User: How does an antibody grip a site where aromatic rings lie among positively charged side chains, next to a loop carrying both kinds of charge? The target is the J domain of Escherichia coli curved DNA-binding protein.

Target sequence: DYYAIMGVKPTDDLKTIKTAYRRLARKYHPDVSKEPDAEARFKEVAEAWEVLSDEQRRAEYDQMW

Starting antibody Fv: VH: QVQLVQSGAEVKKPGSSVKVSCKASGGTLFDFAVHWVRQAPGQGLEWMGGIFPLLEIDDYNQRFKGRVTITADESTSTAYMELSSLRSEDTAVYYCARPPGGGTSHGGFAYWGQGTLVTVSS VL: DIVMTQTPLSLSVTPGQPASISCRSSQSYVSSGRKTSVHWYLQKPGQSPQLLIYFASIRASGVPDRFSGSGSGTDFTLKISRVEAEDVGVYYCMQVHNFRSTFGQGTKLEIK

Backbone model:
Amino acid sequence: DYYAIMGVKPTDDLKTIKTAYRRLARKYHPDVSKEPDAEARFKEVAEAWEVLSDEQRRAEYDQMW
Amino acid sequence: QVQLVQSGAEVKKPGSSVKVSCKASGGTLFDFAVHWVRQAPGQGLEWMGGIFPLLEIDDYNQRFKGRVTITADESTSTAYMELSSLRSEDTAVYYCARPPGGGTSHGGFAYWGQGTLVTVSS
Amino acid sequence: DIVMTQTPLSLSVTPGQPASISCRSSQSYVSSGRKTSVHWYLQKPGQSPQLLIYFASIRASGVPDRFSGSGSGTDFTLKISRVEAEDVGVYYCMQVHNFRSTFGQGTKLEIK
């Protein structure tokens, strides 16, 4: 779910996930995006990043699948 | 909770530089913008510039004409504002400020540091 | 640069009476579907500024409902339906455009 939102694999390392986050941010972040729904789209991305960027939270998420 | 903690007050001579720090507690500085705002005694708020590491943006108020440099150290969650070629008019309280996180990052400055008084006098 | 002009620059209000502060921008925020990035702050004596209203009309967390914001285009208004002693301080409007920000001059609110 979060991995799909980020466009990465569950096996990807943090560096790969961070690169994906930066790419998605450049597309959807409200500070730079011109799309009207950018805020809603970016909230999903930011939520996924918050979990996947923290080693403990990522491990807990993976246990729940 | 988010807190922004700034370095202490400084007294500087004209022509020198000052570097004020702003540490974000409880998190990283990577995916949040940090803005710097100053307030001279008895005066209003003046935006100086900001940095946003995630988007690789830094931008400045042209009124300072290259005297301001804003940087961030993600490993310590600390932003810095350096103002060079100080003048007496630069005596002010300097604030760091941060928008809310997530999809509302341009929704105003929700979090503010305590302010750092910089006094420029001979 | 976008200029934000506040009026009045000072007001003195009897407790319990309403107050209204205007802010006009030099550029219109008639949007292409984006929220209007105009925000209001209160700086109480001796304190850092605090966010009151964001995106012109949304109250920040913990802000009493006697505070309201409105406006679009170039004209924005902050209203206090009934002023209380704790509302004294300086009110600022601020805009954000392309990462850059501009504050209005501030409006000092005092109690009579």

Advisor: It has to cover nonpolar surface while leaving charges paired or solvated. In the starting model, heavy-chain Phe30, Leu54 and Leu55 lie against the target's helical surface, and heavy-chain Glu56 forms salt bridges with target Arg22 and Arg26. Numbering is sequential along each chain. All structures and binding changes here are computed, with no measurement to confirm them.

User: What does heavy-chain p.Leu54Glu do?

Advisor: This CDR-H2 leucine rests against target Tyr21, Arg22 and Ala25, and its backbone hydrogen-bonds to that arginine. The mutation is a predicted loss and is discarded. No reliable pose emerges, so one can only infer that a carboxylate suits this partly nonpolar spot poorly, despite the nearby positive charge.

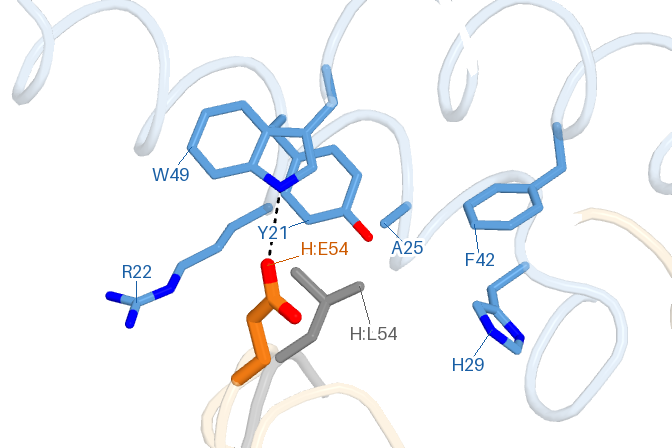
Heavy-chain p.Leu54Glu, with the old side chain gray, the new one orange, and target residues including Tyr21, Arg22 and Ala25 blue. In every panel, a dashed line is a polar contact in that particular model; only those that persist from model to model count as bonds in the text.

User: What about heavy-chain p.Asp31Leu/p.Phe52Leu?

Advisor: Asp31 in CDR-H1 grazes target Tyr21 and Trp49, while Phe52 in CDR-H2 meets target His29. The pair is predicted to be neutral, so the parent sequence, the best so far, stands. Each leucine settles against its predecessor's partners, but heavy-chain Phe30 loses target Tyr21 and Trp49, suggesting that packing is merely traded.

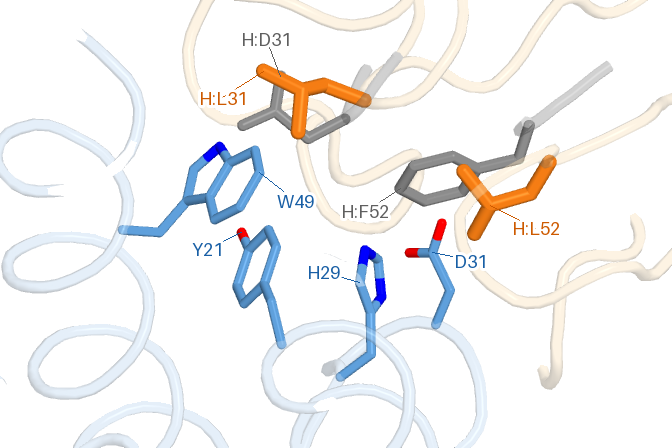
Heavy-chain p.Asp31Leu/p.Phe52Leu with target Tyr21, His29 and Trp49.

User: And heavy-chain p.Asp31Ser/p.Gly101Ser?

Advisor: The aspartate skims those same rings, and Gly101 in CDR-H3 has no lasting partner. This variant ranks higher and becomes the parent sequence. Heavy-chain Ser31 still only brushes target Tyr21 and Trp49, as heavy-chain Ser101 does target Glu50. These contacts explain little. Removing a charge beside the rings may help, but neither mutation is tested alone.

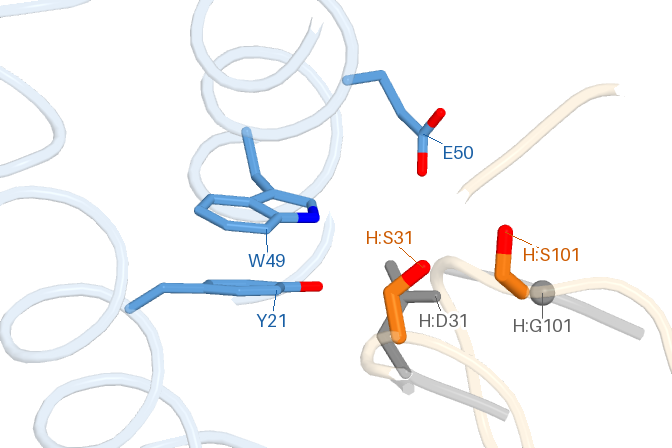
Heavy-chain p.Asp31Ser/p.Gly101Ser with target Tyr21, Trp49 and Glu50.

User: How does heavy-chain p.Phe52Leu/light-chain p.Asn98Lys fare?

Advisor: The phenylalanine leans on target His29, and the CDR-L3 asparagine holds nothing steadily. There is a slight predicted gain, and both mutations are kept. The leucine retains target His29, the lysine just reaches target Asp31, and heavy-chain Leu54 and Leu55 add packing against target Arg22 and Arg26, respectively. Closer CDR-H2 seating or charge attraction could contribute.

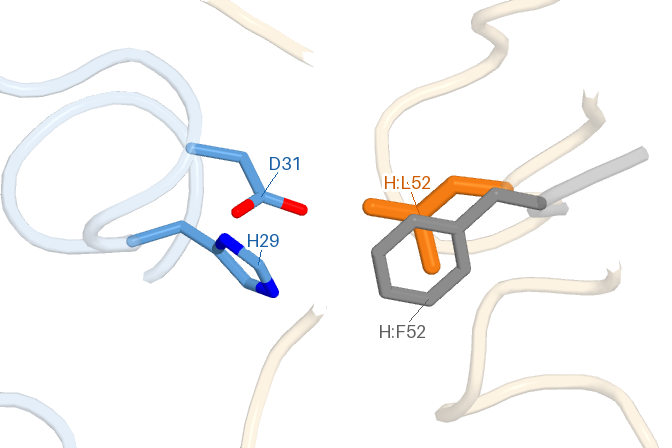
Heavy-chain p.Phe52Leu with target His29 and Asp31.

User: What happens with heavy-chain p.Gly103Leu/light-chain p.Thr36Ser?

Advisor: Neither the CDR-H3 glycine nor the CDR-L1 threonine consistently touches the target. The variant ranks lower and is dropped. The leucine merely grazes target Glu39, the serine stays unengaged, and heavy-chain Thr104 leaves target His29 and Phe42. Added bulk may reshape CDR-H3.

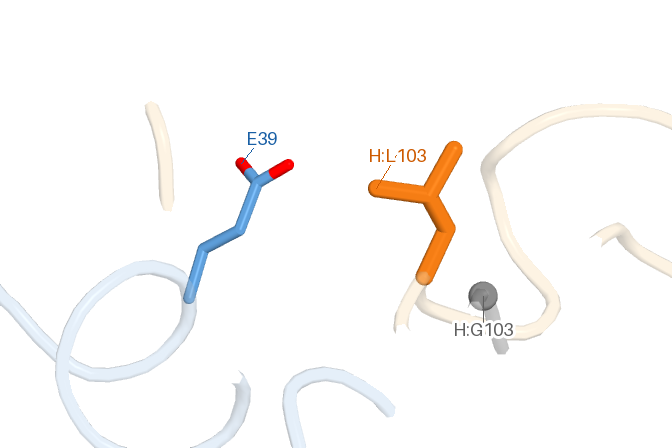
Heavy-chain p.Gly103Leu with target Glu39.

User: And heavy-chain p.Pro53Ser/p.Gly102Val?

Advisor: The CDR-H2 proline's backbone hydrogen-bonds to target Arg22, while the CDR-H3 glycine lacks a stable contact. The ranking is essentially unchanged, and neither mutation is kept. Serine preserves the bond and valine reaches target Phe42 and Ala46. However, the pose shifts and heavy-chain Leu52 loses target His29, so the changes may cancel.

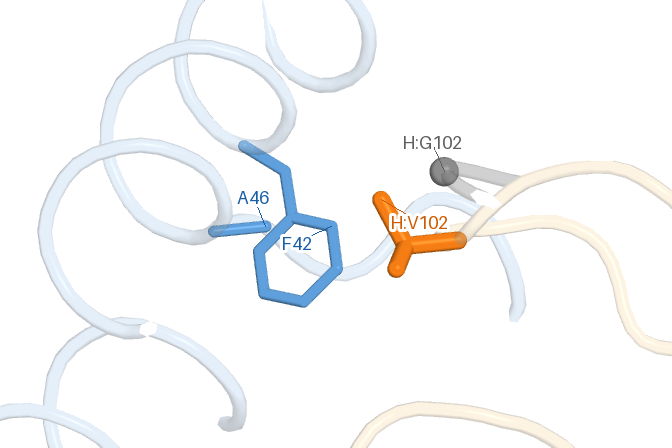
Heavy-chain p.Gly102Val with target Phe42 and Ala46.

User: What of heavy-chain p.Gly102Val/light-chain p.Phe99Tyr?

Advisor: The glycine is unengaged, and the CDR-L3 phenylalanine lies against target Asp31. This pair is predicted to be neutral, leaving the parent sequence in place. Tyrosine keeps that contact and valine meets target Ala46, perhaps offset by heavy-chain Thr104 leaving target His29 and Pro30.

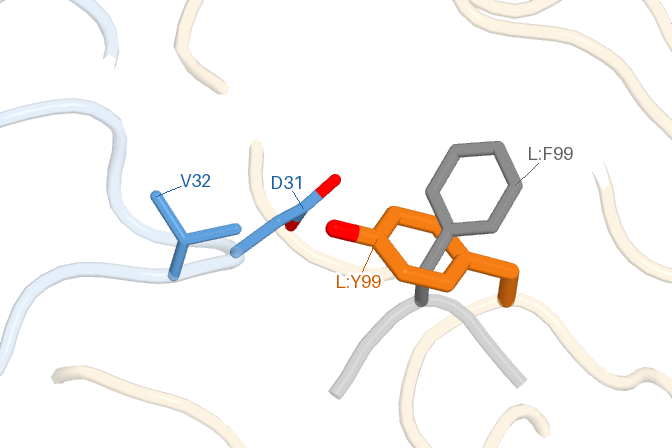
Light-chain p.Phe99Tyr with target Asp31 and Val32.

User: What follows from heavy-chain p.Thr104Ser/light-chain p.Arg34Gly?

Advisor: The CDR-H3 threonine nestles against target His29, Pro30 and Phe42, and the CDR-L1 arginine hydrogen-bonds to the backbone of target Pro30 and Ser33. The result is a predicted loss, so both are set aside. Serine keeps target Pro30 and bonds to target Asp31 but gives up the aromatic rings, while glycine holds nothing. The missing methyl group, the missing arginine bonds or both could be responsible.

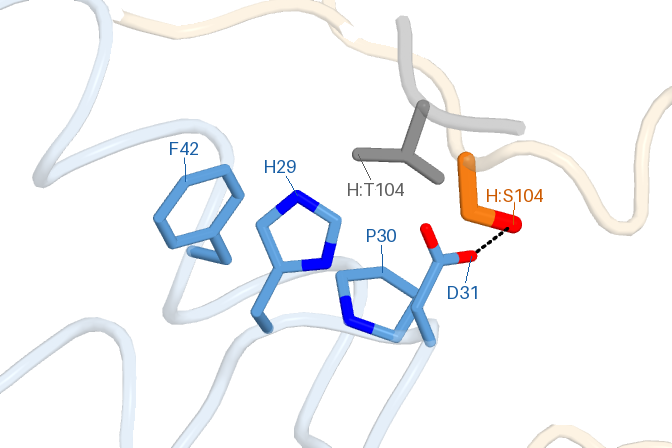
Heavy-chain p.Thr104Ser with target His29, Pro30, Asp31 and Phe42.

User: How about heavy-chain p.Phe30Ile/light-chain p.Gly33Trp?

Advisor: The CDR-H1 phenylalanine spans target Lys18, Tyr21, Arg22 and Trp49, and the CDR-L1 glycine brushes target Pro36. The variant ranks far lower and is discarded. Tryptophan gains contacts with target Pro30 and Glu39, but isoleucine only skims the helical patch. A shorter, branched side chain probably cannot cover what the ring does, though the bulky tryptophan may also interfere.

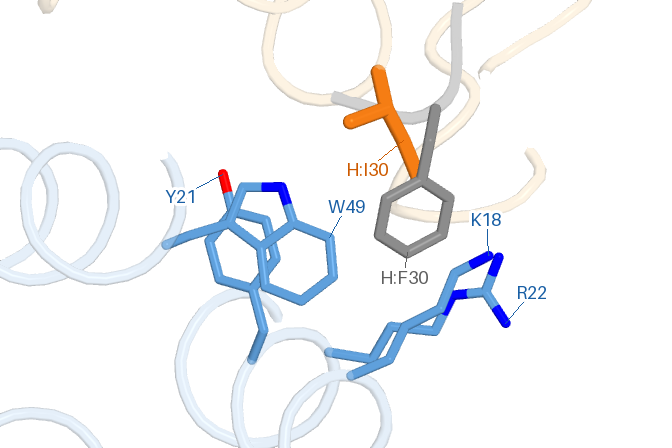
Heavy-chain p.Phe30Ile with target Lys18, Tyr21, Arg22 and Trp49.

User: What does light-chain p.Lys98Leu do?

Advisor: The lysine makes only glancing contact with target Asp31. Its replacement is predicted to be beneficial and enters the parent sequence. Leucine fits against target Val32 and Lys34, and neighbouring light-chain Phe99 gains a backbone-to-backbone hydrogen bond with target Asp31. A nonpolar side chain plausibly suits the valine and the hydrocarbon stem of the target's lysine, where another positive charge could be repelled.

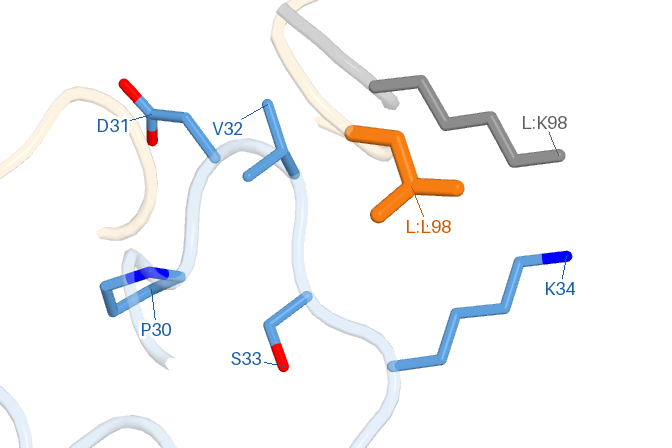
Light-chain p.Lys98Leu with target Asp31, Val32 and Lys34.

User: And light-chain p.Val30Leu/p.Phe99Tyr?

Advisor: The CDR-L1 valine has no regular partner, while the phenylalanine both packs and bonds with target Asp31. A large predicted loss rules this variant out. Leucine stays unengaged, and tyrosine contacts target Asp31 and Val32, with a side-chain hydrogen bond replacing the backbone pairing. Heavy-chain Glu56 also loses its salt bridge to target Arg26. Since tyrosine is tolerated in the earlier pair, the cause may be light-chain Leu30 or the new setting beside light-chain Leu98.

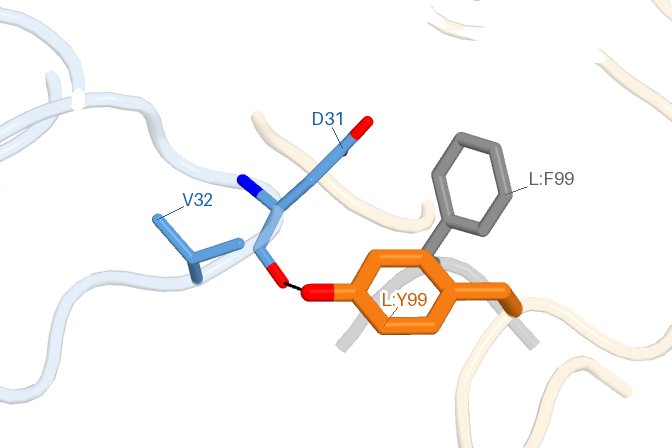
Light-chain p.Phe99Tyr with target Asp31 and Val32.

User: What about heavy-chain p.Gly103Leu/p.His106Ser?

Advisor: In CDR-H3, the glycine has no steady partner, whereas the histidine covers target Pro30 and bonds through its backbone to target Asp31. The pair is predicted to be deleterious and is dropped. Leucine finds no partner, serine makes only faint contacts, and light-chain Lys35 loses its salt bridge to target Glu39. Both variants carrying this leucine rank lower, hinting that the loop needs glycine, though neither isolates it.

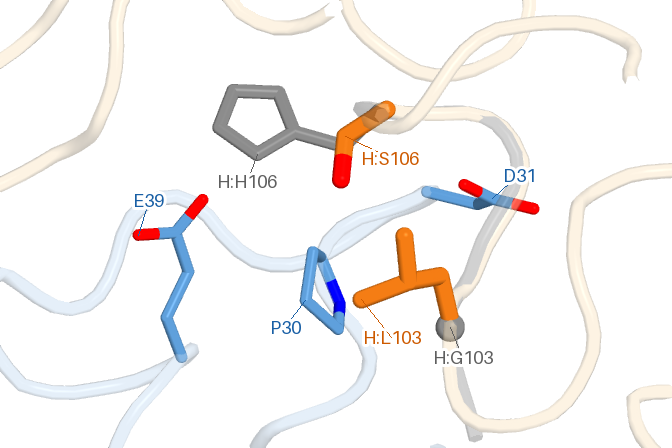
Heavy-chain p.Gly103Leu/p.His106Ser with target Pro30, Asp31 and Glu39.

User: How does heavy-chain p.Ser31Gly/p.Pro100Leu compare?

Advisor: In the current parent sequence, the serine hydrogen-bonds to target Tyr21 and Trp49, and the CDR-H3 proline makes no lasting contact. The variant ranks far lower and is not kept. Glycine loses those bonds, leucine adds no contact, and the pose shifts, taking heavy-chain Leu52 and Thr104 off target His29. Losing the hydroxyl or the proline's rigidity could underlie this.

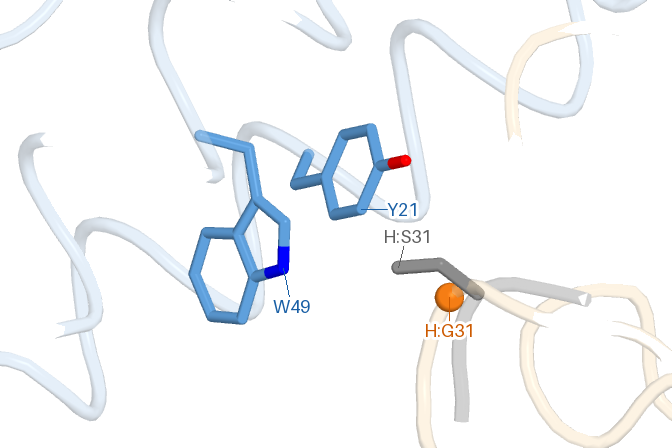
Heavy-chain p.Ser31Gly with target Tyr21 and Trp49.

User: And heavy-chain p.Phe30Tyr/p.His106Lys?

Advisor: The phenylalanine covers target Lys18, Tyr21, Arg22 and Trp49, and the histidine engages target Pro30 and Asp31. The pair is predicted to be strongly deleterious, so the parent sequence stays. Lysine keeps target Pro30 but loses the backbone bond. Tyrosine exchanges packing for a hydrogen bond at target Arg22, which also loses contacts with heavy-chain Leu54 and Glu56. The hydroxyl may draw that arginine away from CDR-H2, but the lysine's share is unknown.

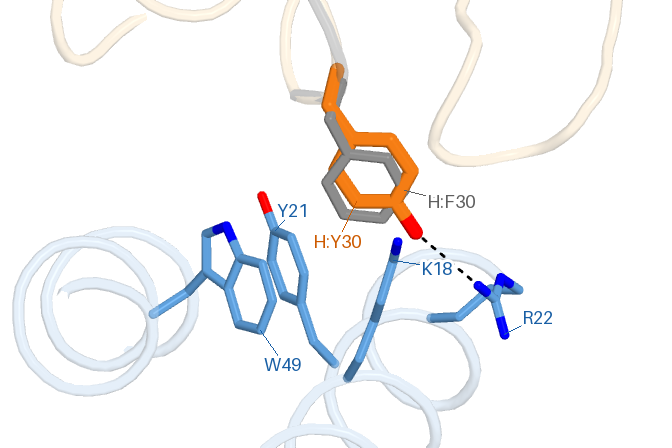
Heavy-chain p.Phe30Tyr with target Lys18, Tyr21, Arg22 and Trp49.

User: What happens with light-chain p.Ser101Gly?

Advisor: This CDR-L3 serine has no consistent target contact. The variant ranks about level and is not adopted. Glycine is equally unengaged. Salt bridges to target Arg26 and Glu39 disappear elsewhere, suggesting that not every modelled contact matters to the ranking.

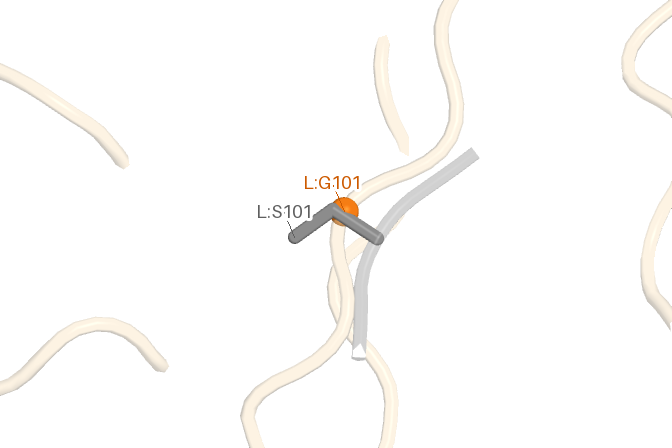
Light-chain p.Ser101Gly, with no target residue close enough to draw.

User: Which design comes out best, and what does this target want?

Advisor: The best carries heavy-chain p.Asp31Ser/p.Phe52Leu/p.Gly101Ser and light-chain p.Asn98Leu. It ranks far higher than the start, with moderate confidence in its predicted interface.

Final sequence: VH: QVQLVQSGAEVKKPGSSVKVSCKASGGTLFSFAVHWVRQAPGQGLEWMGGILPLLEIDDYNQRFKGRVTITADESTSTAYMELSSLRSEDTAVYYCARPPSGGTSHGGFAYWGQGTLVTVSS VL: DIVMTQTPLSLSVTPGQPASISCRSSQSYVSSGRKTSVHWYLQKPGQSPQLLIYFASIRASGVPDRFSGSGSGTDFTLKISRVEAEDVGVYYCMQVHLFRSTFGQGTKLEIK

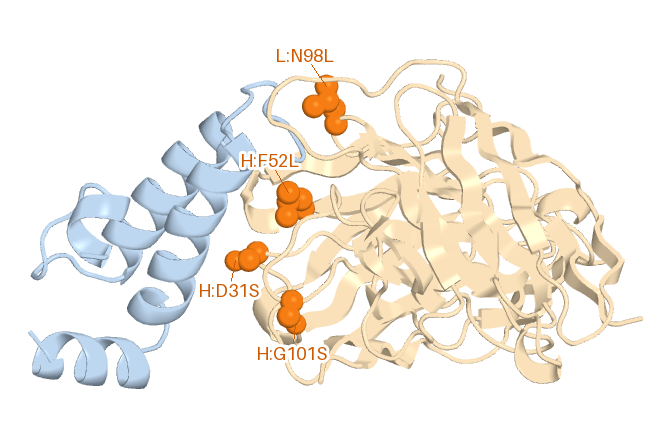
The whole final complex, with the target pale blue, the binder pale orange, and side chains that differ from the start as orange spheres.

On the target's helices, the predictions favor phenylalanine at heavy-chain 30 and a small hydroxyl side chain at heavy-chain 31, both facing target Tyr21 and Trp49. Leucines at heavy-chain 52, 54 and 55 cover the surface from target Tyr21 to Val32, while heavy-chain Glu56 pairs with the arginines.

At the target's loop, they favor retaining heavy-chain Thr104 and His106 and light-chain Arg34 and Phe99, which supply packing and hydrogen bonds. Nonpolar leucine at light-chain 98, against target Val32 and Lys34, is the only predicted gain traced to a single mutation.

The predictions argue against glutamate at heavy-chain 54. Less certainly, because the mutations come in pairs, they also discourage replacing heavy-chain Phe30, even with tyrosine, or putting leucine in place of heavy-chain Pro100 or Gly103, which may shape CDR-H3 without gripping the target themselves.